# Mutating an antibody against a Streptomyces DUF4873 protein

Our target is a DUF4873 domain-containing protein from Streptomyces: MSSIPPPQQSSASPDVVDADEDRDEHADQEDAAGYSGLATLLVEGQERPVEVVLRGTFQPIDGLFHWYGRIAGDPELVTLCGGKRVSARIRTPQGEAQGELSDPDLWHRYRITGTSTPPFRVAGPYDPPSVT

We start from this antibody Fv, with each chain numbered sequentially: VH: EVQLVESGAEVKKPGSSVKVSCKASGDSISTYTISWVRQAPGQGLEWMGGILPIFGITNYAQKFQGRVTITADESTSTAYMELSSLRSEDTAVYYCARDDGSFPLSSSDPYGMDVWGQGTTVTVSS VL: QSALTQPASVSGSLGQSVTISCTGSSSINRGDFIVSWYQQHPGKAPNLMIYDTNRASGVSNRFSGSKSGNTASLTISGLQAEDEADYYCSSIDNNDEYVFGGGTKLTVL

Predicted complex (target, then binder):
Amino acid sequence: MSSIPPPQQSSASPDVVDADEDRDEHADQEDAAGYSGLATLLVEGQERPVEVVLRGTFQPIDGLFHWYGRIAGDPELVTLCGGKRVSARIRTPQGEAQGELSDPDLWHRYRITGTSTPPFRVAGPYDPPSVT
Amino acid sequence: EVQLVESGAEVKKPGSSVKVSCKASGDSISTYTISWVRQAPGQGLEWMGGILPIFGITNYAQKFQGRVTITADESTSTAYMELSSLRSEDTAVYYCARDDGSFPLSSSDPYGMDVWGQGTTVTVSS
Amino acid sequence: QSALTQPASVSGSLGQSVTISCTGSSSINRGDFIVSWYQQHPGKAPNLMIYDTNRASGVSNRFSGSKSGNTASLTISGLQAEDEADYYCSSIDNNDEYVFGGGTKLTVL
Repeated sequence: MSSIPPPQQSSASPDVVDADEDRDEHADQEDAAGYSGLATLLVEGQERPVEVVLRGTFQPIDGLFHWYGRIAGDPELVTLCGGKRVSARIRTPQGEAQGELSDPDLWHRYRITGTSTPPFRVAGPYDPPSVT
Repeated sequence: EVQLVESGAEVKKPGSSVKVSCKASGDSISTYTISWVRQAPGQGLEWMGGILPIFGITNYAQKFQGRVTITADESTSTAYMELSSLRSEDTAVYYCARDDGSFPLSSSDPYGMDVWGQGTTVTVSS
Repeated sequence: QSALTQPASVSGSLGQSVTISCTGSSSINRGDFIVSWYQQHPGKAPNLMIYDTNRASGVSNRFSGSKSGNTASLTISGLQAEDEADYYCSSIDNNDEYVFGGGTKLTVL
């Protein structure tokens, strides 16, 4: 009996980073563009500690960095937000950004997404332009 | 104390459908996920899918997509799992389980399937 | 193949300790490797024992969970006859589906 679904990876590096496997000379040192760990979410007038897994990639078509991920299950957060799409700010030790919560799942894990400057560092020669 | 009580055993013919109920007492099912897990004789546990009733969110294991439908009636605190196009391989005990639904921010918060029904035996035979 | 791999069986003598491992495949490791452990006696529903590395309410302190990398371990110390059961680890995979390991039969000698 197999319970393994197709290997559907997250958002890890499927988009821009993978568009071209031309990474020979300036090979990525280790740059998964992302962050996993504790963060502070500001939403509906509250600050809440959350745990997140975030990823991101530059999208050549619109010229923006896109970041996205999931917030660890938080039934009080999902209830507070009514299970709906809401705006939020998220702060990690590496940065802070505006994003949007949406699409909570069976385990009360909201999705969070945003564009432009992510709430984490993007290292190496592929860093987005720094703004502050 | 929360309890989940499932409907009685079923004997079905191949090609038919079965619908198992799971009634909660002691608490509402609205804000918790109810999962369905089956176990064929002598085999391991297999998650089929679940529902978070307050928001109408369902998810089904890919293996059962298209054959399973999970619903809930919040007013009676009852979840249902219907499996169609039954085959002999579907002979199993079918459990419902309440999932706390909190996949952790920190390891101190409880999560997991903490309350289980007694199981419903479904036998599929000609 | 299961996304979570457990030994088919383990055994130990009364009063001793045993450890049951649960190793996740690449289809599980999107973030921290987090599993739950369930105990199942014959003819009974599973019972939640451990979530991540914490004991569920009412579970004896003889049961403990630990993890390193993509491997979680359930350790049962001071083995007693009633610990003879099947043990399953469980997690949520990269496709947002619950998965269970194949189960480990513990025999108390």

Nothing here is measured in a lab, so every structure and outcome is a computational prediction.

## 1. Heavy G50A + heavy D99S + light R30Y

For the antibody in complex with the target, this first combination is a predicted affinity-reducing change. In our baseline, the starting design, heavy D99 in CDR-H3 hydrogen-bonds to target W107. Heavy G50 in CDR-H2 grazes target L106, and light R30 in CDR-L1 brushes target V53 and R55.

The shorter serine might miss that hydrogen bond, but the variant has no reliable pose, and we cannot separate the three mutations. We keep the baseline.

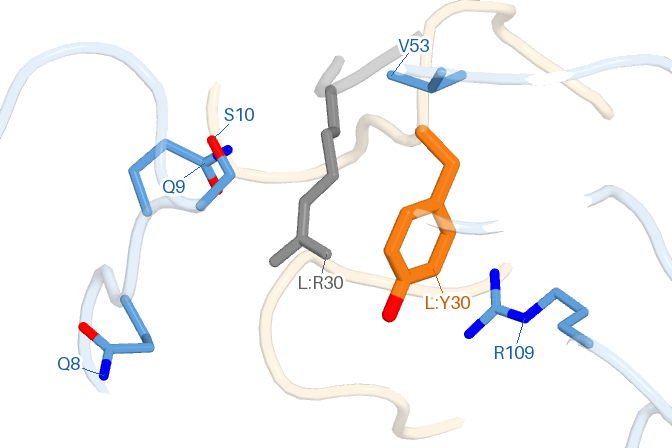
Light R30Y is overlaid on the earlier pose near target V53 and R109, with the old side chain gray, the new one orange and the target blue. In every panel, a dashed line is a polar contact in that particular model; the text goes by what most predictions agree on, which may be fewer bonds.

## 2. Heavy T33V + heavy F55P + light N95D

In this variant, the antibody's predicted hold on the target is weaker. Heavy T33 in CDR-H1 rests against target L106 and hydrogen-bonds to its backbone. Heavy F55 in CDR-H2 covers target V78, G82 and G83, while light N95 in CDR-L3 has no regular partner.

Valine lacks threonine's hydroxyl, and proline removes an aromatic ring while constraining the loop. Either could hurt, though the variant's placement is too uncertain to tell us. We set all three aside.

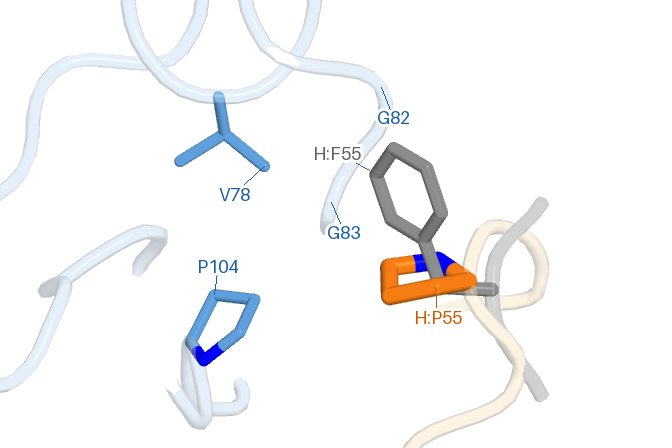
Heavy F55P is laid onto the earlier pose beside target V78, G82, G83 and P104.

## 3. Heavy F55L

We expect the heavy F55L variant to keep roughly the affinity of the baseline. Leucine still touches target V78, but trades target G82 and G83 for P104. As the pose shifts, heavy I57 loses its own contact with target P104.

So a smaller hydrophobic side chain seems to make an even exchange here. The baseline retains phenylalanine.

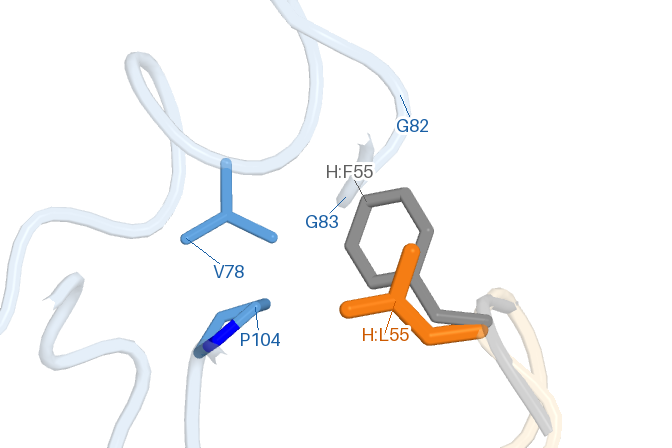
Heavy F55L appears in the new pose with target V78, G82, G83 and P104.

## 4. Heavy D99Q + heavy G101L

For the complex, this CDR-H3 pair is computed to be affinity-reducing. The original residues engage neighbours on the target: heavy D99 hydrogen-bonds to W107, and the backbone of heavy G101 to H108.

Glutamine is longer than aspartate and uncharged, while leucine adds bulk and restricts the backbone more than glycine does. Either might disturb those bonds, but we have no dependable pose to check. Neither mutation goes forward.

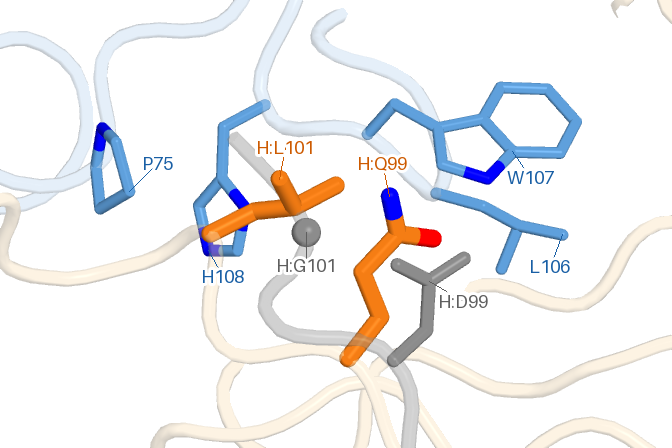
Heavy D99Q + heavy G101L are overlaid on the earlier pose with target P75, L106, W107 and H108.

## 5. Light D93N

In the light D93N variant, the modelled hold on the target is essentially unchanged. This CDR-L3 position makes no lasting contact as either aspartate or asparagine. We have removed a charge while preserving the shape, and apparently the interface makes little use of that charge. The baseline stands.

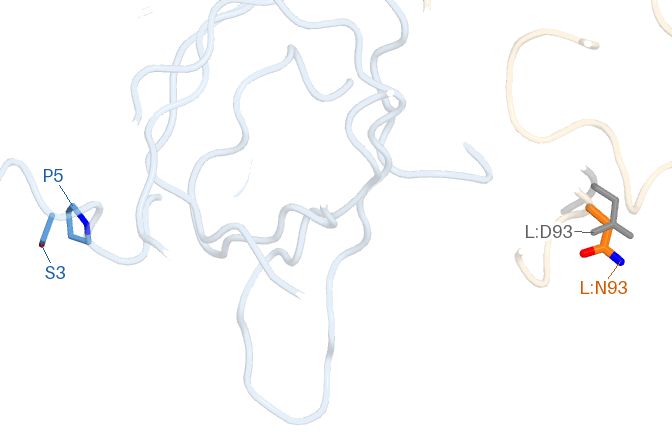
Light D93N is shown with target S3 and P5.

## 6. Heavy G50Y + heavy D100T

This variant is predicted to lose affinity for the target. Heavy G50 only just reaches target L106, and heavy D100 in CDR-H3 has no consistent target contact.

You can imagine tyrosine crowding the space that glycine leaves open, or threonine altering the shape of CDR-H3. Both remain guesses, because no clear binding arrangement emerges. We take neither.

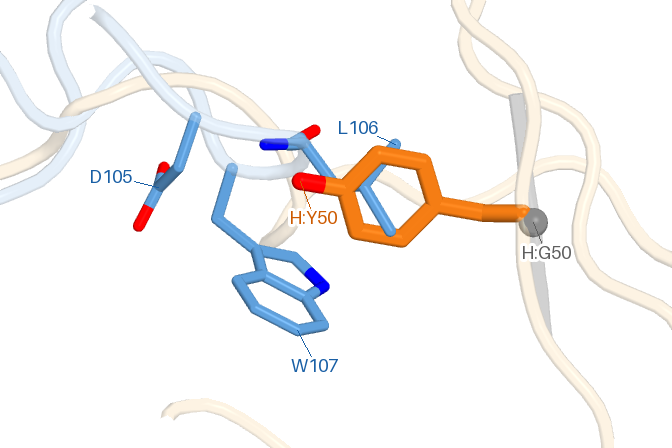
Heavy G50Y is placed on the earlier pose next to target D105, L106 and W107.

## 7. Heavy T31M

For the bound antibody, heavy T31M is a predicted affinity-reducing change. This CDR-H1 threonine hydrogen-bonds to target H108 through its backbone, which methionine could in principle do too. The contacts therefore do not explain the loss, and the variant cannot be placed with confidence. Threonine stays.

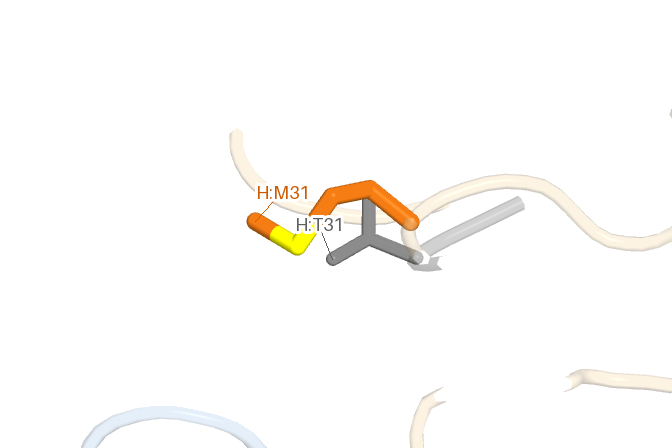
Heavy T31M is overlaid on the earlier pose, with no target residue near enough to draw.

## 8. Heavy F103Y

With heavy F103Y, the antibody's computed hold is about the same. The CDR-H3 phenylalanine skims target G73, W107 and R109. In a shifted pose, tyrosine settles against W107 and R109, and its backbone hydrogen-bonds to the backbone of G73.

Notice that this bond does not use the added hydroxyl, and that closer contact need not give a better design. We stay with phenylalanine.

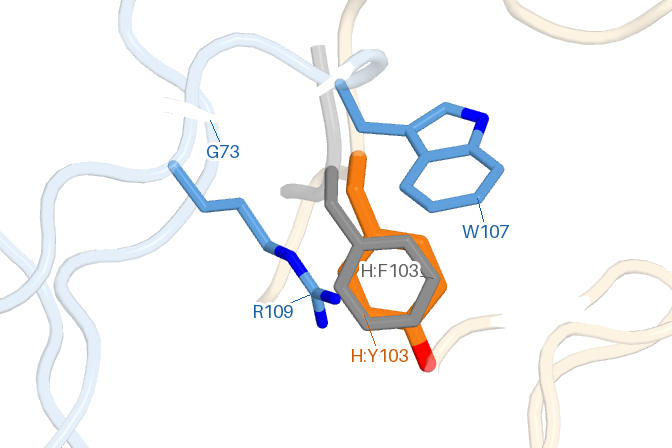
Heavy F103Y is shown among target G73, W107 and R109.

## 9. Heavy I51Y + heavy F55H + light V99N

We expect this variant to lose affinity. In the baseline, heavy I51 in CDR-H2 has a glancing contact with target L106, heavy F55 lies against target V78, G82 and G83, and light V99 in CDR-L3 has no stable contact.

The more polar histidine may suit the V78 patch poorly, or the other mutations may disturb the antibody's own packing. Without a trustworthy pose or separate tests, we cannot choose. The baseline is unchanged.

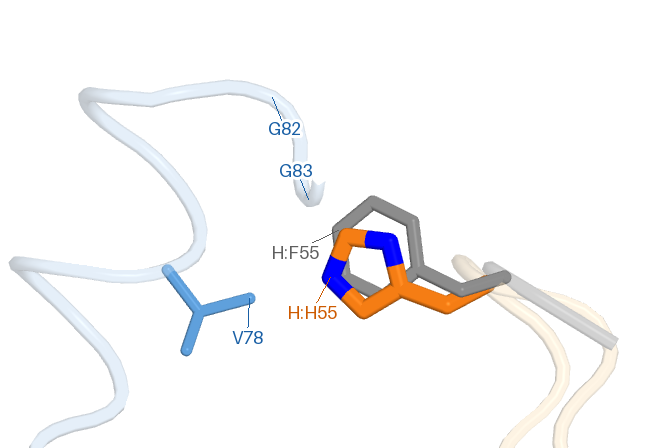
Heavy F55H is shown beside target V78, G82 and G83.

## 10. Light Y98R

For the antibody in complex with the target, light Y98R is a predicted affinity-enhancing change. The CDR-L3 tyrosine leans on target W107, whereas arginine, in a shifted pose, hardly reaches it.

The thinner contact does not explain the gain. Perhaps the benefit lies in how the antibody sits as a whole. We carry light Y98R forward in our new baseline.

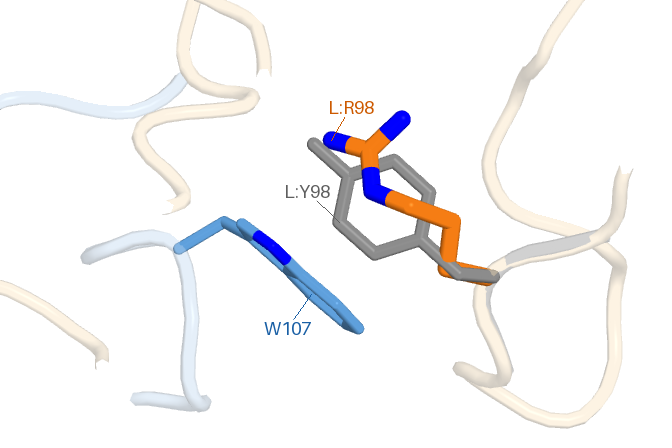
Light Y98R appears with target W107, the old antibody overlaid on the new pose.

## 11. Heavy D99M

In the heavy D99M variant, the predicted hold on the target is far weaker. In our current baseline, the aspartate both hydrogen-bonds to target W107 and presses against it. With methionine, we get no convincing pose.

This time the mutation is isolated. Methionine is a poor hydrogen-bond partner, so the carboxylate probably matters, which also fits the losses in the combinations containing serine and glutamine here. We keep heavy D99.

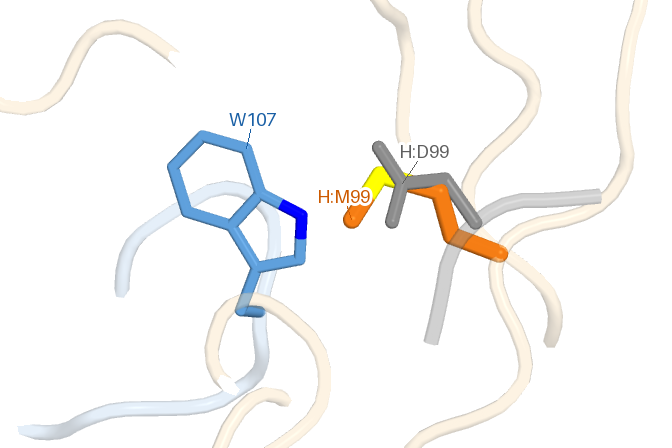
Heavy D99M is laid onto the earlier pose beside target W107.

## 12. Heavy F55W + heavy N59F + light R98D

This variant is expected to lose a great deal of affinity. Heavy F55 normally covers the target's V78 patch, heavy N59 in CDR-H2 meets target L106, and light R98 grazes target W107.

We have enlarged two contacting side chains and reversed a charge. Crowding and electrostatics are both plausible causes, but the pose is unresolved and no single mutation can take the blame. All three are dropped.

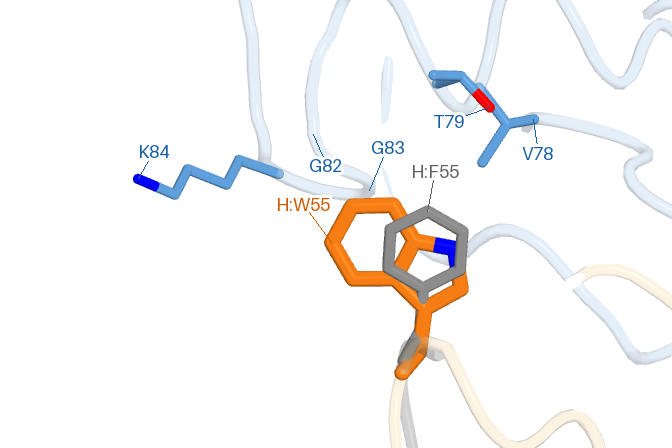
Heavy F55W is overlaid on the earlier pose with target V78, T79, G82, G83 and K84.

## 13. Light R30I + light E97R

For the complex, this pair is modelled as affinity-enhancing. In the baseline, light R30 lies near target R70 and R109, positive against positive. Isoleucine removes that charge and makes no persistent contact. Light position 97, in CDR-L3, only brushes target W107 before and after.

The pose moves as well. Heavy F103 gains a backbone-to-backbone hydrogen bond with target G73, while light D32 meets target V53 and forms a salt bridge with target R55. Relief of repulsion is a reasonable reading, though neither mutation is tested alone. Both join the baseline.

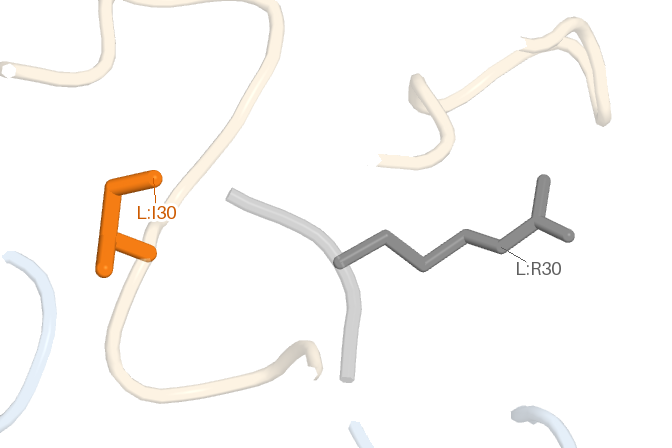
Light R30I appears in the new pose, with no target residue close enough to draw.

## 14. Light R98Y

When light R98Y restores the tyrosine, the computed hold is weaker. Arginine by now rests against target W107, and tyrosine does too, but the surroundings shift. Heavy W47 and D99 lose their packing against target W107, and heavy I57 loses target L106, while heavy F103 gains packing against W107.

Arginine has now come out ahead in two backgrounds, possibly through its influence on the pose. It remains in the baseline.

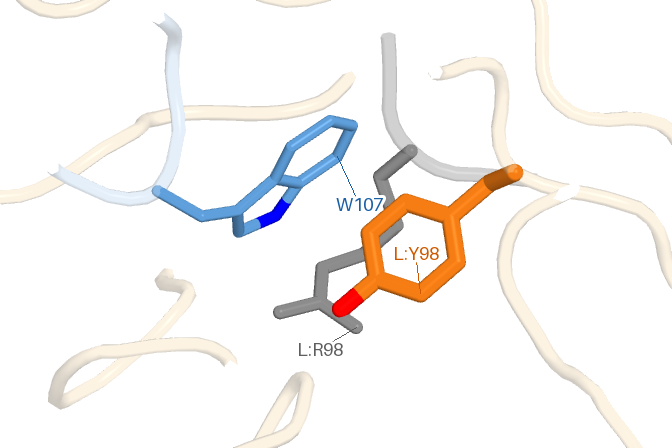
Light R98Y is shown next to target W107.

## 15. Heavy I51M + heavy L105N

This variant is predicted to keep about the baseline's affinity. Methionine skims target L106 just as isoleucine does. In CDR-H3, asparagine gives up leucine's contact with target V50.

The shifted pose also separates heavy W47 from target W107 and heavy S102 from target P75, and breaks the backbone bond between heavy F103 and target G73. The contacts do not tell us why this costs so little. We adopt neither mutation.

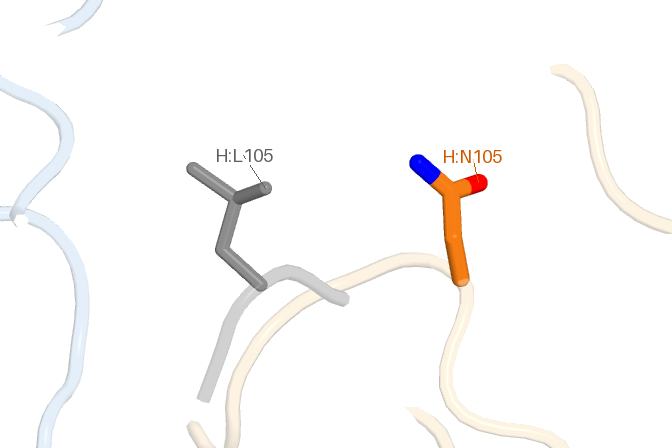
Heavy L105N appears in the new pose, without any target residue in drawing range.

## 16. Heavy F55L + heavy I57L + light G31D

For the bound antibody, this combination is a predicted affinity-enhancing change. Heavy L55 again keeps target V78 and exchanges G82 and G83 for P104. Nearby in CDR-H2, heavy L57 retains target D105 and L106 but releases P104. In CDR-L1, where glycine has no regular contact, light D31 lies against target R55 and forms a salt bridge.

That charge pair is a tempting explanation, since heavy F55L alone is neutral in an earlier baseline. Still, nothing isolates it, so we credit the three together and keep them.

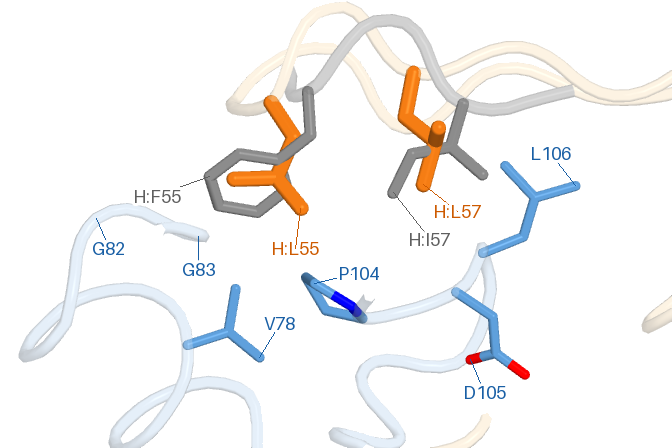
Heavy F55L + heavy I57L are shown with target V78, G82, G83, P104, D105 and L106.

## What this target wants

Our best design is variant 16, which carries heavy F55L + heavy I57L + light R30I + light G31D + light E97R + light Y98R. It is predicted to bind far better than the start, with moderate confidence in the modelled interface.

Here is its sequence: VH: EVQLVESGAEVKKPGSSVKVSCKASGDSISTYTISWVRQAPGQGLEWMGGILPILGLTNYAQKFQGRVTITADESTSTAYMELSSLRSEDTAVYYCARDDGSFPLSSSDPYGMDVWGQGTTVTVSS VL: QSALTQPASVSGSLGQSVTISCTGSSSINIDDFIVSWYQQHPGKAPNLMIYDTNRASGVSNRFSGSKSGNTASLTISGLQAEDEADYYCSSIDNNDRRVFGGGTKLTVL

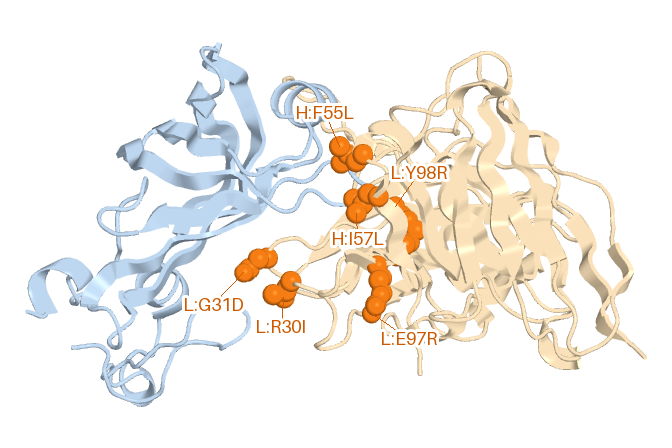
The whole final complex shows the target in pale blue and the antibody in pale orange, with side chains that differ from the start as orange spheres.

So what do the predictions favor? First, a close fit around target L106, W107 and H108. Heavy T33, W47, L52, L57 and N59 surround L106, with the threonine also hydrogen-bonding to its backbone. Target W107 takes a hydrogen bond from heavy D99 and is flanked by light I92 and R98, while target H108 meets the backbone of heavy T31. The single mutations support aspartate at heavy 99, threonine over methionine at heavy 31, and arginine over tyrosine at light 98.

Second, they favor a hydrophobic side chain at heavy 55 against target V78, where leucine and phenylalanine both serve. Third, they favor acidic light-chain residues facing the target's arginines: light D31 pairs with target R55, light D32 with R109, and light D96 with R70, R109 and R111.

Above all, the predictions advise against replacing heavy D99. More tentatively, because the evidence comes from combinations, they discourage positive charge at light 30, negative charge at light 98, added bulk at heavy 50, 59 or 101, and proline, histidine or tryptophan at heavy 55.